The target is a STAS domain-containing protein from Azospira.

Target sequence: MEMKTHSADGVMHLALQGEFTIYDAGIKDELLALCAGPRVEIDLSQVNEIDSVGVQLLLLVLRQAQMQQRSLRLVALHPAVNTMFELYDLHQTFGLDNNGELPS

Starting antibody Fv, numbered sequentially along each chain: VH: EVQLLESGGGLVQPGGSLRLSCAASGLSIRKSQMTWVRQAPGKGLEWVSGIVGKSAYTYYADSVKGRFTISRDNSKNTLYLQMNSLRAEDTAVYYCAKIEPLTFTLAYWGQGTLVTVSS VL: DIQMTQSPSSLSASVGDRVTITCRSSQGNFLILAWYQQKPEKAPQSLIYADDYLASGVPSRFSGSGSGTDFTLTISNLQPEDFATYYCQQERKFRLTFGGGTKVEIK

A model of the two together, with the target as the first chain:
């Protein structure tokens, strides 16, 4: 799994690509550090496989943001991610509608 | 207030059947990840079965697969465990439990219902 | 199949002690564990999630650590209400696995 980052206008933009699974060695601390700013957007449209480890890492990022009243948005979900979010009932948890999209 | 209330436990002979119920209040089970976990007297926790998602996909521990069936009735907000071909080793307190999505833990548990399988 | 081996199976300790409970996975790197506390004749309660985060209302004398295949639960300054049985738990592909449990008894 690869991460591409850039900052623009006070927003940290992360694009994750590949498989987000138990084989993603040691990214927990790096992911949390990259997402420590006041506004973070994560693009999951290129994540073609996710398991419960990937889900739990995303939940950690969300909890970090909520505890510190920071903004986290998941701006796009690959169908594989959306399916996993449906199975774990996570759409509302991440502020997404039933189709995995941000409300207007 | 979230509550899970199990019922339907009792004494049954080997080879018999029981149906456990778990009535939920304060939450909807319709899309929830719900589980049954059992604990034999003096022993540890053992996951038995789970149901996930709106389409109600089901999963079973190898020790009960083919004998137990998890299901739910969304109109009654109730989870079920149909237990067939019961064996002595199925003797346990049976808990229903629910995953809390934010923590990914079994955050809600019932008080359990005792199933005893003996001659 | 993933198996979770907890050790010790039981221990005796005094109020004020530091105790350490271990949980080992038979396979896999980067498992994420939860820990539960169970008092006699009660349902389990969430204690720690995501390896080292405290569940709501859990005192700071509880801590979790570890990664890969080896994880620990530490109770510092053991209190009378901490005498209970502790379980680790992981989930993979919607299947849950509990460790065998560690009973913490008063010495």
């Amino acid at each position: 799994m690869e991460m591409k980052t850039h900052s623009a206008d006070g927003v940290m933009h992360l694009a994750l690509q590949g498989e987000f699974t138990i084989y993603d060695a040691g990214i927990k601390d790096e992911l949390l550090a990259l997402c420590a700013g006041p506004r973070v957007e994560i693009d999951l449209s290129q994540v073609n496989e996710i398991d419960s480890v990937g889900v739990q890492l995303l939940l950690l990022v969300l909890r970090q943001a909520q505890m510190q009243q920071r903004s986290l948005r998941l701006v796009a979900l690959h169908p594989a991610v959306n399916t996993m979010f449906e199975l774990y009932d996570l759409h509302q948890t991440f502020g997404l509608d039933n189709n995995g999209e941000l409300p207007s | 207030e979230v509550q899970l209330l199990e019922s339907g436990g009792g004494l049954v002979q080997p080879g018999g059947s029981l149906r456990l119920s778990c009535a939920a209040s304060g939450l909807s089970i319709r899309k929830s990840q719900m589980t049954w976990v059992r604990q034999a007297p003096g022993k540890g926790l053992e996951w038995v079965s789970g149901i996930v998602g709106k389409s109600a996909y089901t999963y079973y521990a190898d020790s009960v697969k083919g004998r137990f069936t998890i299901s739910r009735d969304n109109s009654k907000n109730t989870l079920y465990l149909q237990m067939n071909s019961l064996r002595a080793e199925d003797t346990a307190v049976y808990y229903c439990a629910k995953i809390e999505p934010l923590t990914f833990t079994l955050a809600y548990w019932g008080q359990g219902t005792l199933v005893t399988v003996s001659s | 199949d993933i198996q979770m081996t907890q050790s010790p199976s039981s221990l005796s300790a005094s109020v004020g002690d530091r105790v350490t409970i271990t949980c080992r996975s038979s396979q896999g790197n980067f498992l994420i564990l939860a820990w539960y506390q169970q008092k006699p004749e009660k349902a389990p309660q969430s204690l720690i999630y995501a390896d080292d985060y405290l569940a709501s209302g859990v005192p700071s004398r509880f801590s979790g650590s570890g990664s890969g295949t080896d994880f620990t639960l530490t109770i510092s300054n053991l209190q009378p209400e901490d005498f209970a049985t502790y379980y680790c738990q992981q989930e993979r592909k919607f299947r849950l696995t509990f460790g065998g449990g560690t009973k913490v008894e008063i010495k």

All structures here are computed, and each reported shift in binding reflects how a structure prediction rates that variant's interface, with nothing measured.

The first candidate combines heavy-chain Gln33Lys with light-chain Tyr49Glu, and the modelled interaction gets weaker. Lys33 keeps the glutamine's contact with target Tyr88 and adds a hydrogen bond to its backbone. Glu49 lies against target Arg63, as the tyrosine does, and forms a salt bridge. However, the pose shifts, and the binder loses contacts with target Ala25 and Ser52. The rearrangement may cost more than the polar bonds return. The starting sequence remains the working design.

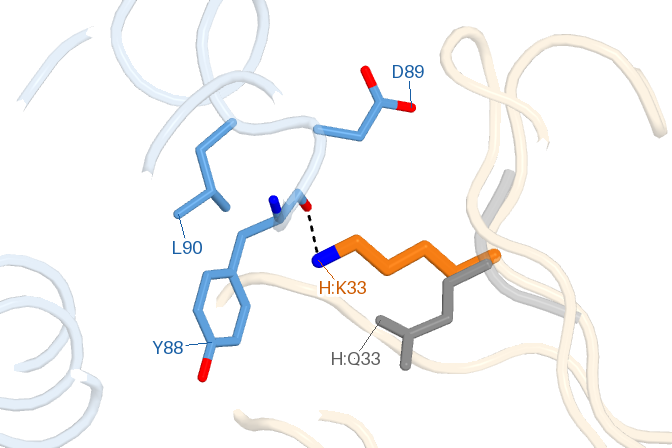
Heavy-chain Gln33Lys near target Tyr88, Asp89 and Leu90, with the old binder laid onto the new pose, the old side chain gray, the new one orange and target residues blue. Here and below, any dashes link polar atoms that lie close in one sampled model; a bond that most other predictions lack is treated as absent in the text.

Pairing heavy-chain Lys31Tyr with light-chain Ala50Val weakens the modelled interaction. Lys31 forms a salt bridge with target Asp89, whereas the uncharged tyrosine only grazes it. Val50 meets target Leu60 just as the alanine does. The lost charge pair is a plausible cause, though neither change is tested alone, and both are dropped.

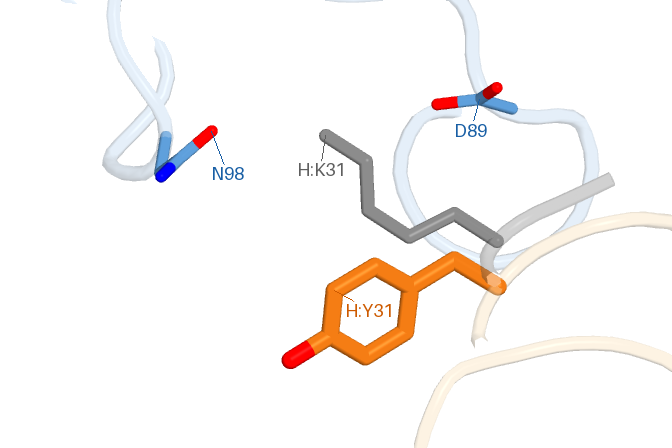
Heavy-chain Lys31Tyr with target Asp89 and Asn98.

With heavy-chain Tyr57Trp, the modelled interaction is weaker. Both rings rest against target Leu87, so the larger one finds no new partner, while light-chain Phe30 loses touch with target Ala25. The extra bulk may nudge the binder's seating, but the local contacts offer no clear explanation. Tyr57 stays.

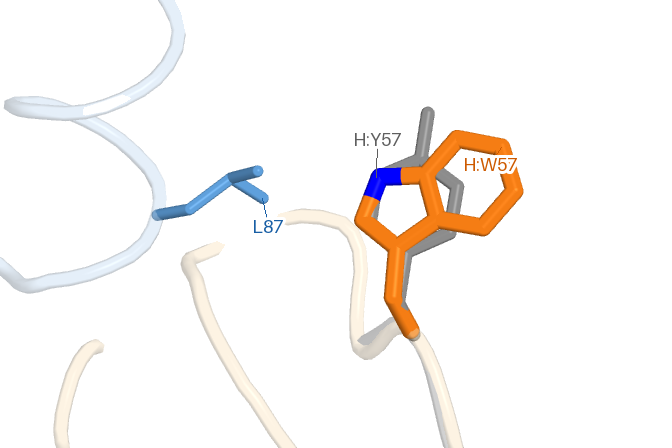
Heavy-chain Tyr57Trp beside target Leu87.

The next candidate carries heavy-chain Phe104Leu and light-chain Tyr53Phe, and its modelled interaction is stronger. In CDR-H3, Leu104 keeps the phenylalanine's contacts with target Gln56, Leu59 and Tyr88 but gives up Ser52 and Val55. In CDR-L2, Phe53 keeps target Leu60 and also reaches Met67, a nonpolar pair that may suit a ring without a hydroxyl. Elsewhere, heavy-chain Lys54 gains target Glu86, and heavy-chain Gln33 leaves target Tyr88. The credit cannot be divided, and both changes enter the working design.

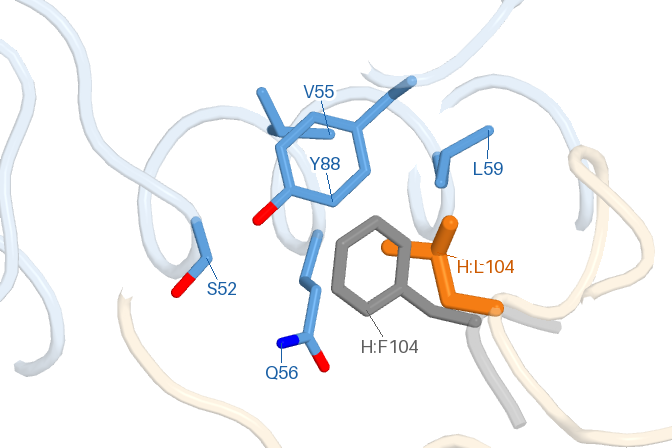
Heavy-chain Phe104Leu among target Ser52, Val55, Gln56, Leu59 and Tyr88.

Heavy-chain Ser32Arg and Leu102His together give a weaker modelled interaction. Arg32 turns a marginal contact with target Asp89 into a salt bridge, but heavy-chain Lys31 stops lying against that aspartate. At the tip of CDR-H3, Leu102 nestles against target Leu62, Arg63 and Thr93, with a backbone hydrogen bond to Arg63. The more polar histidine retains only Thr93, which probably contributes to the decline. Neither change is kept.

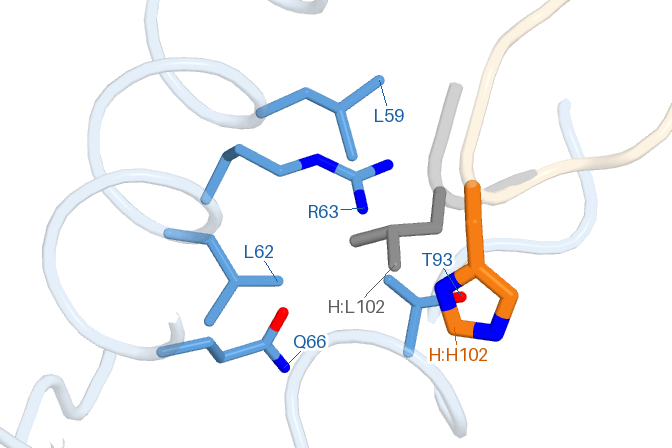
Heavy-chain Leu102His with target Leu59, Leu62, Arg63, Gln66 and Thr93.

Light-chain Glu91Ile makes the modelled interaction much weaker. This CDR-L3 glutamate hydrogen-bonds to target Ser52 and Tyr88 and lies against the tyrosine's side. Isoleucine cannot make those side-chain bonds and merely brushes target Gln56, while light-chain Phe94 also loses target Met84. The two target hydroxyls appear to need a polar acceptor here, and Glu91 is retained.

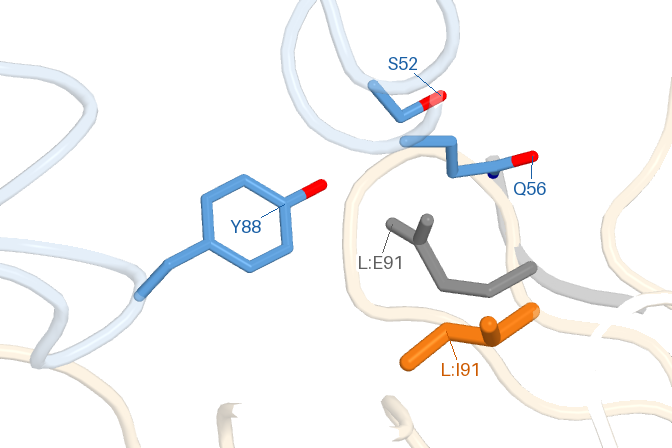
Light-chain Glu91Ile near target Ser52, Gln56 and Tyr88.

Light-chain Arg92Tyr strengthens the modelled interaction. The arginine only skims target Ile22 and Ser52, whereas the tyrosine settles against Ile22, Asp51 and Ser52 and hydrogen-bonds to Asp51. A rigid ring with a polar tip seems well suited to this mixed surface. Light-chain Leu31 also gains target Val53, and light-chain Tyr49 and Phe53 make new contacts with target Arg63, although heavy-chain Leu102 loses its backbone bond to that arginine. Tyr92 joins the working design.

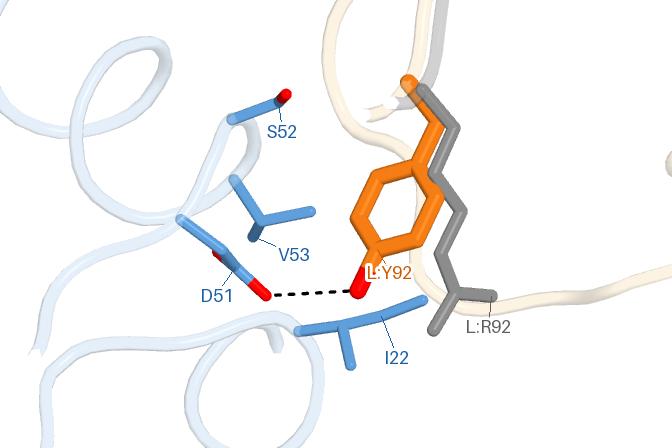
Light-chain Arg92Tyr with target Ile22, Asp51, Ser52 and Val53.

A candidate with heavy-chain Ser55Asn and Ala56Gly leaves the modelled interaction about the same. Neither CDR-H2 position holds a lasting contact with the target before or after, which likely explains the indifference. The working design is unchanged.

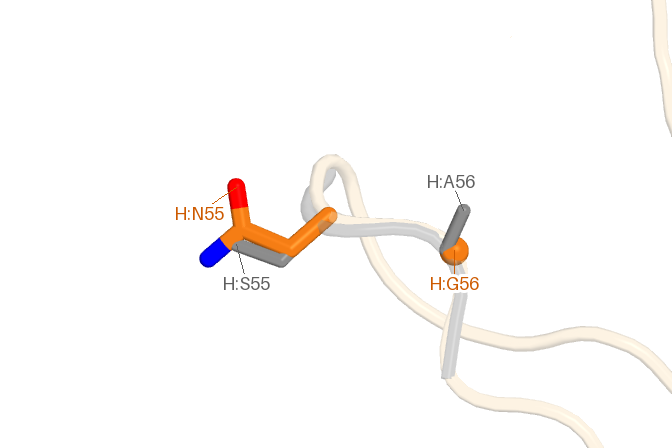
Heavy-chain Ser55Asn and Ala56Gly, with no target residue near enough to draw.

After heavy-chain Pro101Ile, the modelled interaction is far weaker. The CDR-H3 proline sits against target Asp89, while isoleucine meets Thr93 instead. Heavy-chain Leu102 loses Thr93, and heavy-chain Lys54 loses its backbone hydrogen bond to target Glu86. New contacts elsewhere, including a salt bridge between light-chain Asp52 and target Lys28, do not compensate. Proline restricts the backbone and may hold the loop in a shape that fits the target. It stays in place.

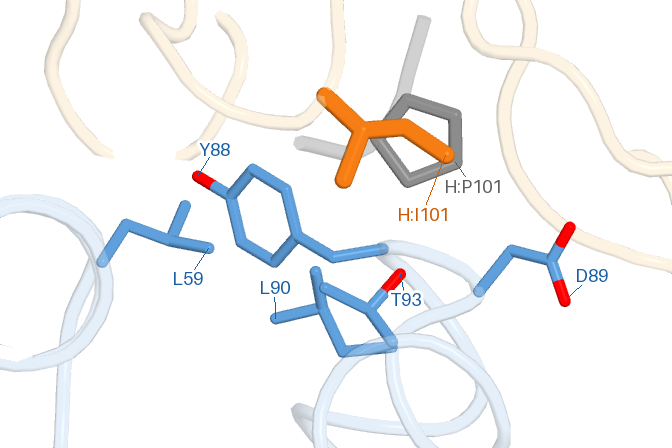
Heavy-chain Pro101Ile among target Leu59, Tyr88, Asp89, Leu90 and Thr93.

Heavy-chain Ser55Asn on its own has no appreciable effect on the modelled interaction. Like serine, asparagine stays clear of the target. Light-chain Leu31 loses target Val53, as it does in the paired version, without evident cost. The change is not adopted.

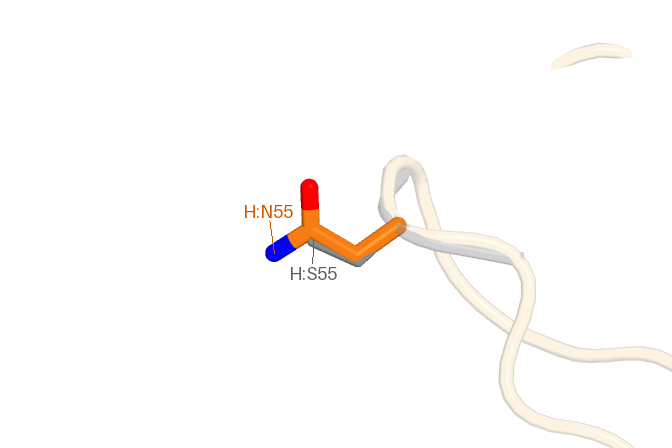
Heavy-chain Ser55Asn, with no target residue close enough to show.

The modelled interaction holds about level with heavy-chain Ser32Lys. Where serine hardly reaches target Asp89, lysine lies against it and forms a salt bridge. Light-chain Tyr92 gains target Val53, while heavy-chain Leu102 loses target Leu62. Another positive charge may add little with heavy-chain Lys31 already beside the aspartate, and Ser32 remains.

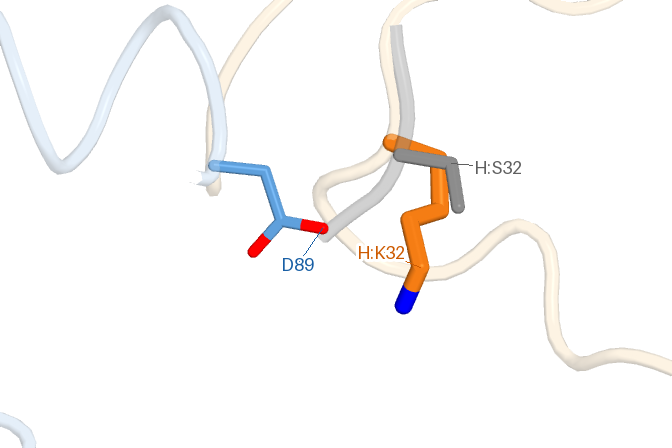
Heavy-chain Ser32Lys beside target Asp89.

Light-chain Lys93Asn leaves the modelled interaction essentially unchanged. Both residues bond to target Ser52 through their own backbone, and asparagine adds a hydrogen bond to the serine's backbone. Light-chain Ile32 also gains a backbone bond to target Gln56. These additions bring no clear benefit, perhaps because the useful contact at position 93 needs no particular side chain. Lys93 is kept.

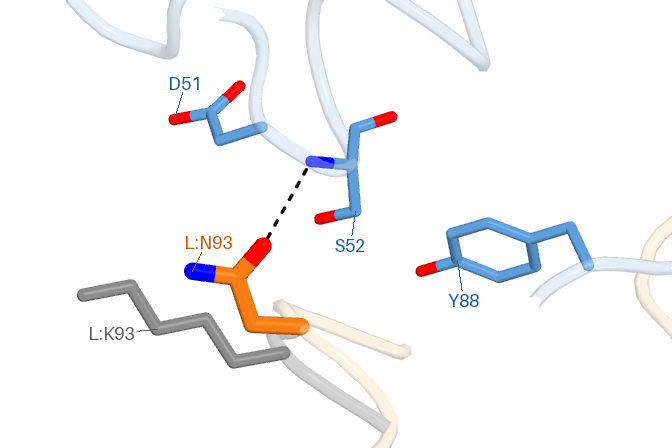
Light-chain Lys93Asn near target Asp51, Ser52 and Tyr88.

Introducing heavy-chain Gly53Lys weakens the modelled interaction. The glycine barely meets target Glu86 and Leu87, while lysine presses against Glu86 and Asp89 and forms a salt bridge with Asp89. Neighbouring heavy-chain Lys54 trades its backbone hydrogen bond to Glu86 for a salt bridge, and heavy-chain Leu102 loses target Leu62. The charges are complementary, so the cost may come from crowding or from losing glycine's backbone freedom. The working design keeps Gly53.

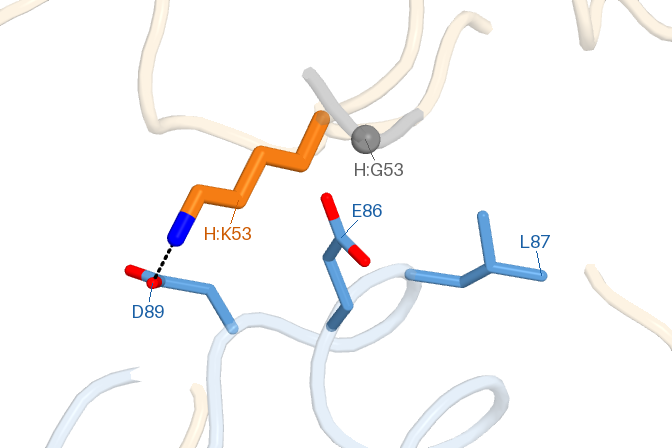
Heavy-chain Gly53Lys with target Glu86, Leu87 and Asp89.

Combining heavy-chain Pro101Ile with light-chain Ile32Leu produces a much weaker modelled interaction. Leu32 keeps the isoleucine's contact with target Gln56 and extends to Val53 and Leu57. Ile101, however, replaces the proline's firm contact with target Asp89 with glancing ones at Leu59, Asp89, Leu90 and Thr93. The Glu86 backbone bond and heavy-chain Leu102's hold on Thr93 disappear again. Pro101Ile alone is enough for a large decline, and Leu32 does not rescue it. Both changes are discarded.

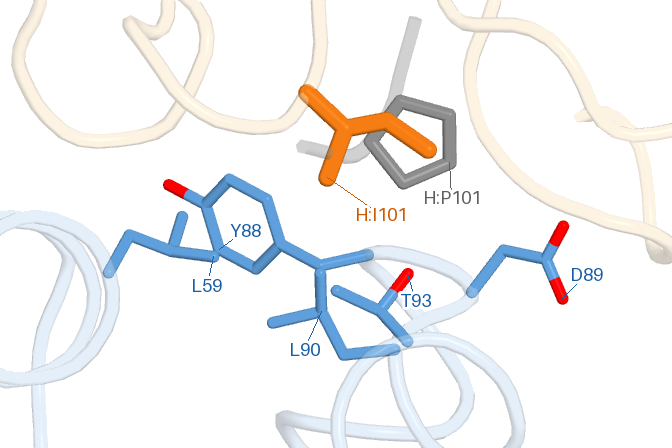
Heavy-chain Pro101Ile near target Leu59, Tyr88, Asp89, Leu90 and Thr93.

With heavy-chain Ser32Asp and light-chain Gly28Asp, the modelled interaction weakens sharply. Asp32 replaces the serine's faint contact with a negative charge close to target Asp89. Light-chain Asp28 loses even the glycine's slight touch on target Ile22, and the binder also gives up its backbone bond to target Glu86. Repulsion is a likely contributor, though the changes are not separated. Neither is carried forward.

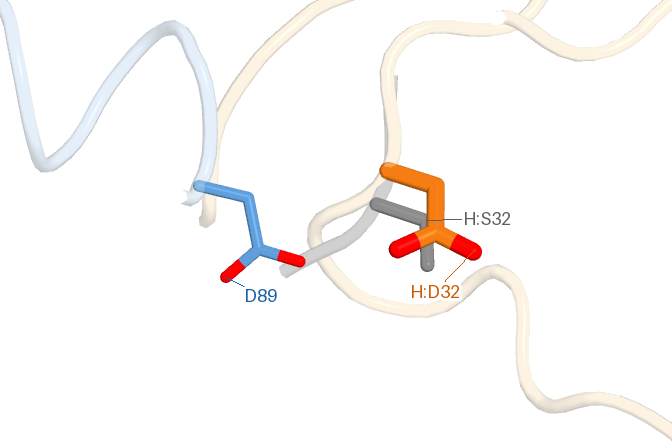
Heavy-chain Ser32Asp beside target Asp89.

Heavy-chain Lys54Asn together with Pro101Ile yields a weaker modelled interaction. Lys54 lies against target Glu86 and bonds to it through the backbone, whereas asparagine makes no lasting contact. Ile101 again exchanges target Asp89 for Thr93, and heavy-chain Leu102 loses both Leu62 and Thr93. The decline is milder than with Pro101Ile alone, which the contacts do not explain, so Asn54 cannot be assumed harmful. The working design stands.

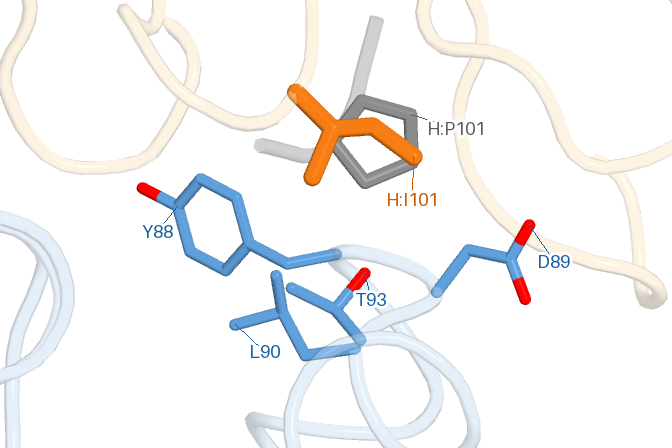
Heavy-chain Pro101Ile with target Tyr88, Asp89, Leu90 and Thr93.

The best design overall carries heavy-chain Phe104Leu and light-chain Tyr53Phe and Arg92Tyr. Its interface is confidently predicted, and its modelled interaction is much stronger than that of the starting antibody.

Final sequence: VH: EVQLLESGGGLVQPGGSLRLSCAASGLSIRKSQMTWVRQAPGKGLEWVSGIVGKSAYTYYADSVKGRFTISRDNSKNTLYLQMNSLRAEDTAVYYCAKIEPLTLTLAYWGQGTLVTVSS VL: DIQMTQSPSSLSASVGDRVTITCRSSQGNFLILAWYQQKPEKAPQSLIYADDFLASGVPSRFSGSGSGTDFTLTISNLQPEDFATYYCQQEYKFRLTFGGGTKVEIK

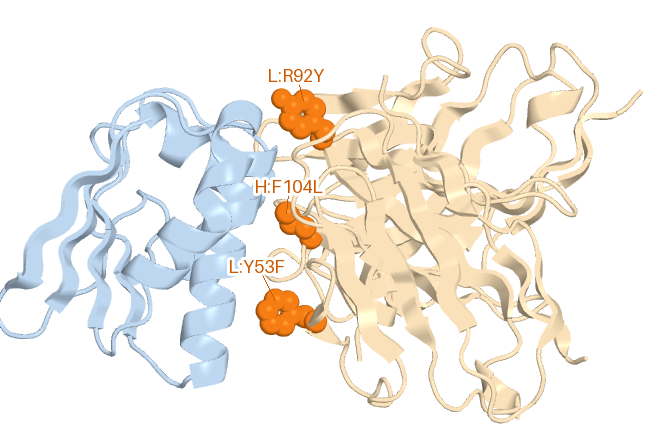
The final complex, with the target pale blue, the binder pale orange and the side chains that differ from the start as orange spheres.

Against this target, the predictions favor a CDR-L3 that combines polar bonds with aromatic packing. Light-chain Glu91 accepts hydrogen bonds from target Ser52 and Tyr88, Tyr92 covers Ile22 and bonds to Asp51, and Phe94 rests on Met84, Leu87 and Tyr88. In the heavy chain, they favor Pro101 beside target Asp89 and nonpolar side chains after it, with Leu102 against Leu62, Arg63 and Thr93 and Leu104 against Leu59 and Tyr88. Leu104 is supported only jointly with light-chain Phe53, which lies against target Arg63 and Met67. Along the target's acidic edge at Glu86 and Asp89, the favored arrangement keeps heavy-chain Lys31 and Lys54, with a glycine at position 53.

The predictions disfavor isoleucine at light-chain 91 or heavy-chain 101 and tryptophan at heavy-chain 57, and probably also a negative charge near target Asp89 or histidine at heavy-chain 102. Heavy-chain 55 and 56 and light-chain 93 tolerate the changes tried without benefiting. Extra salt bridges alone bring no predicted gain here, so a new contact is best judged together with the existing ones it displaces.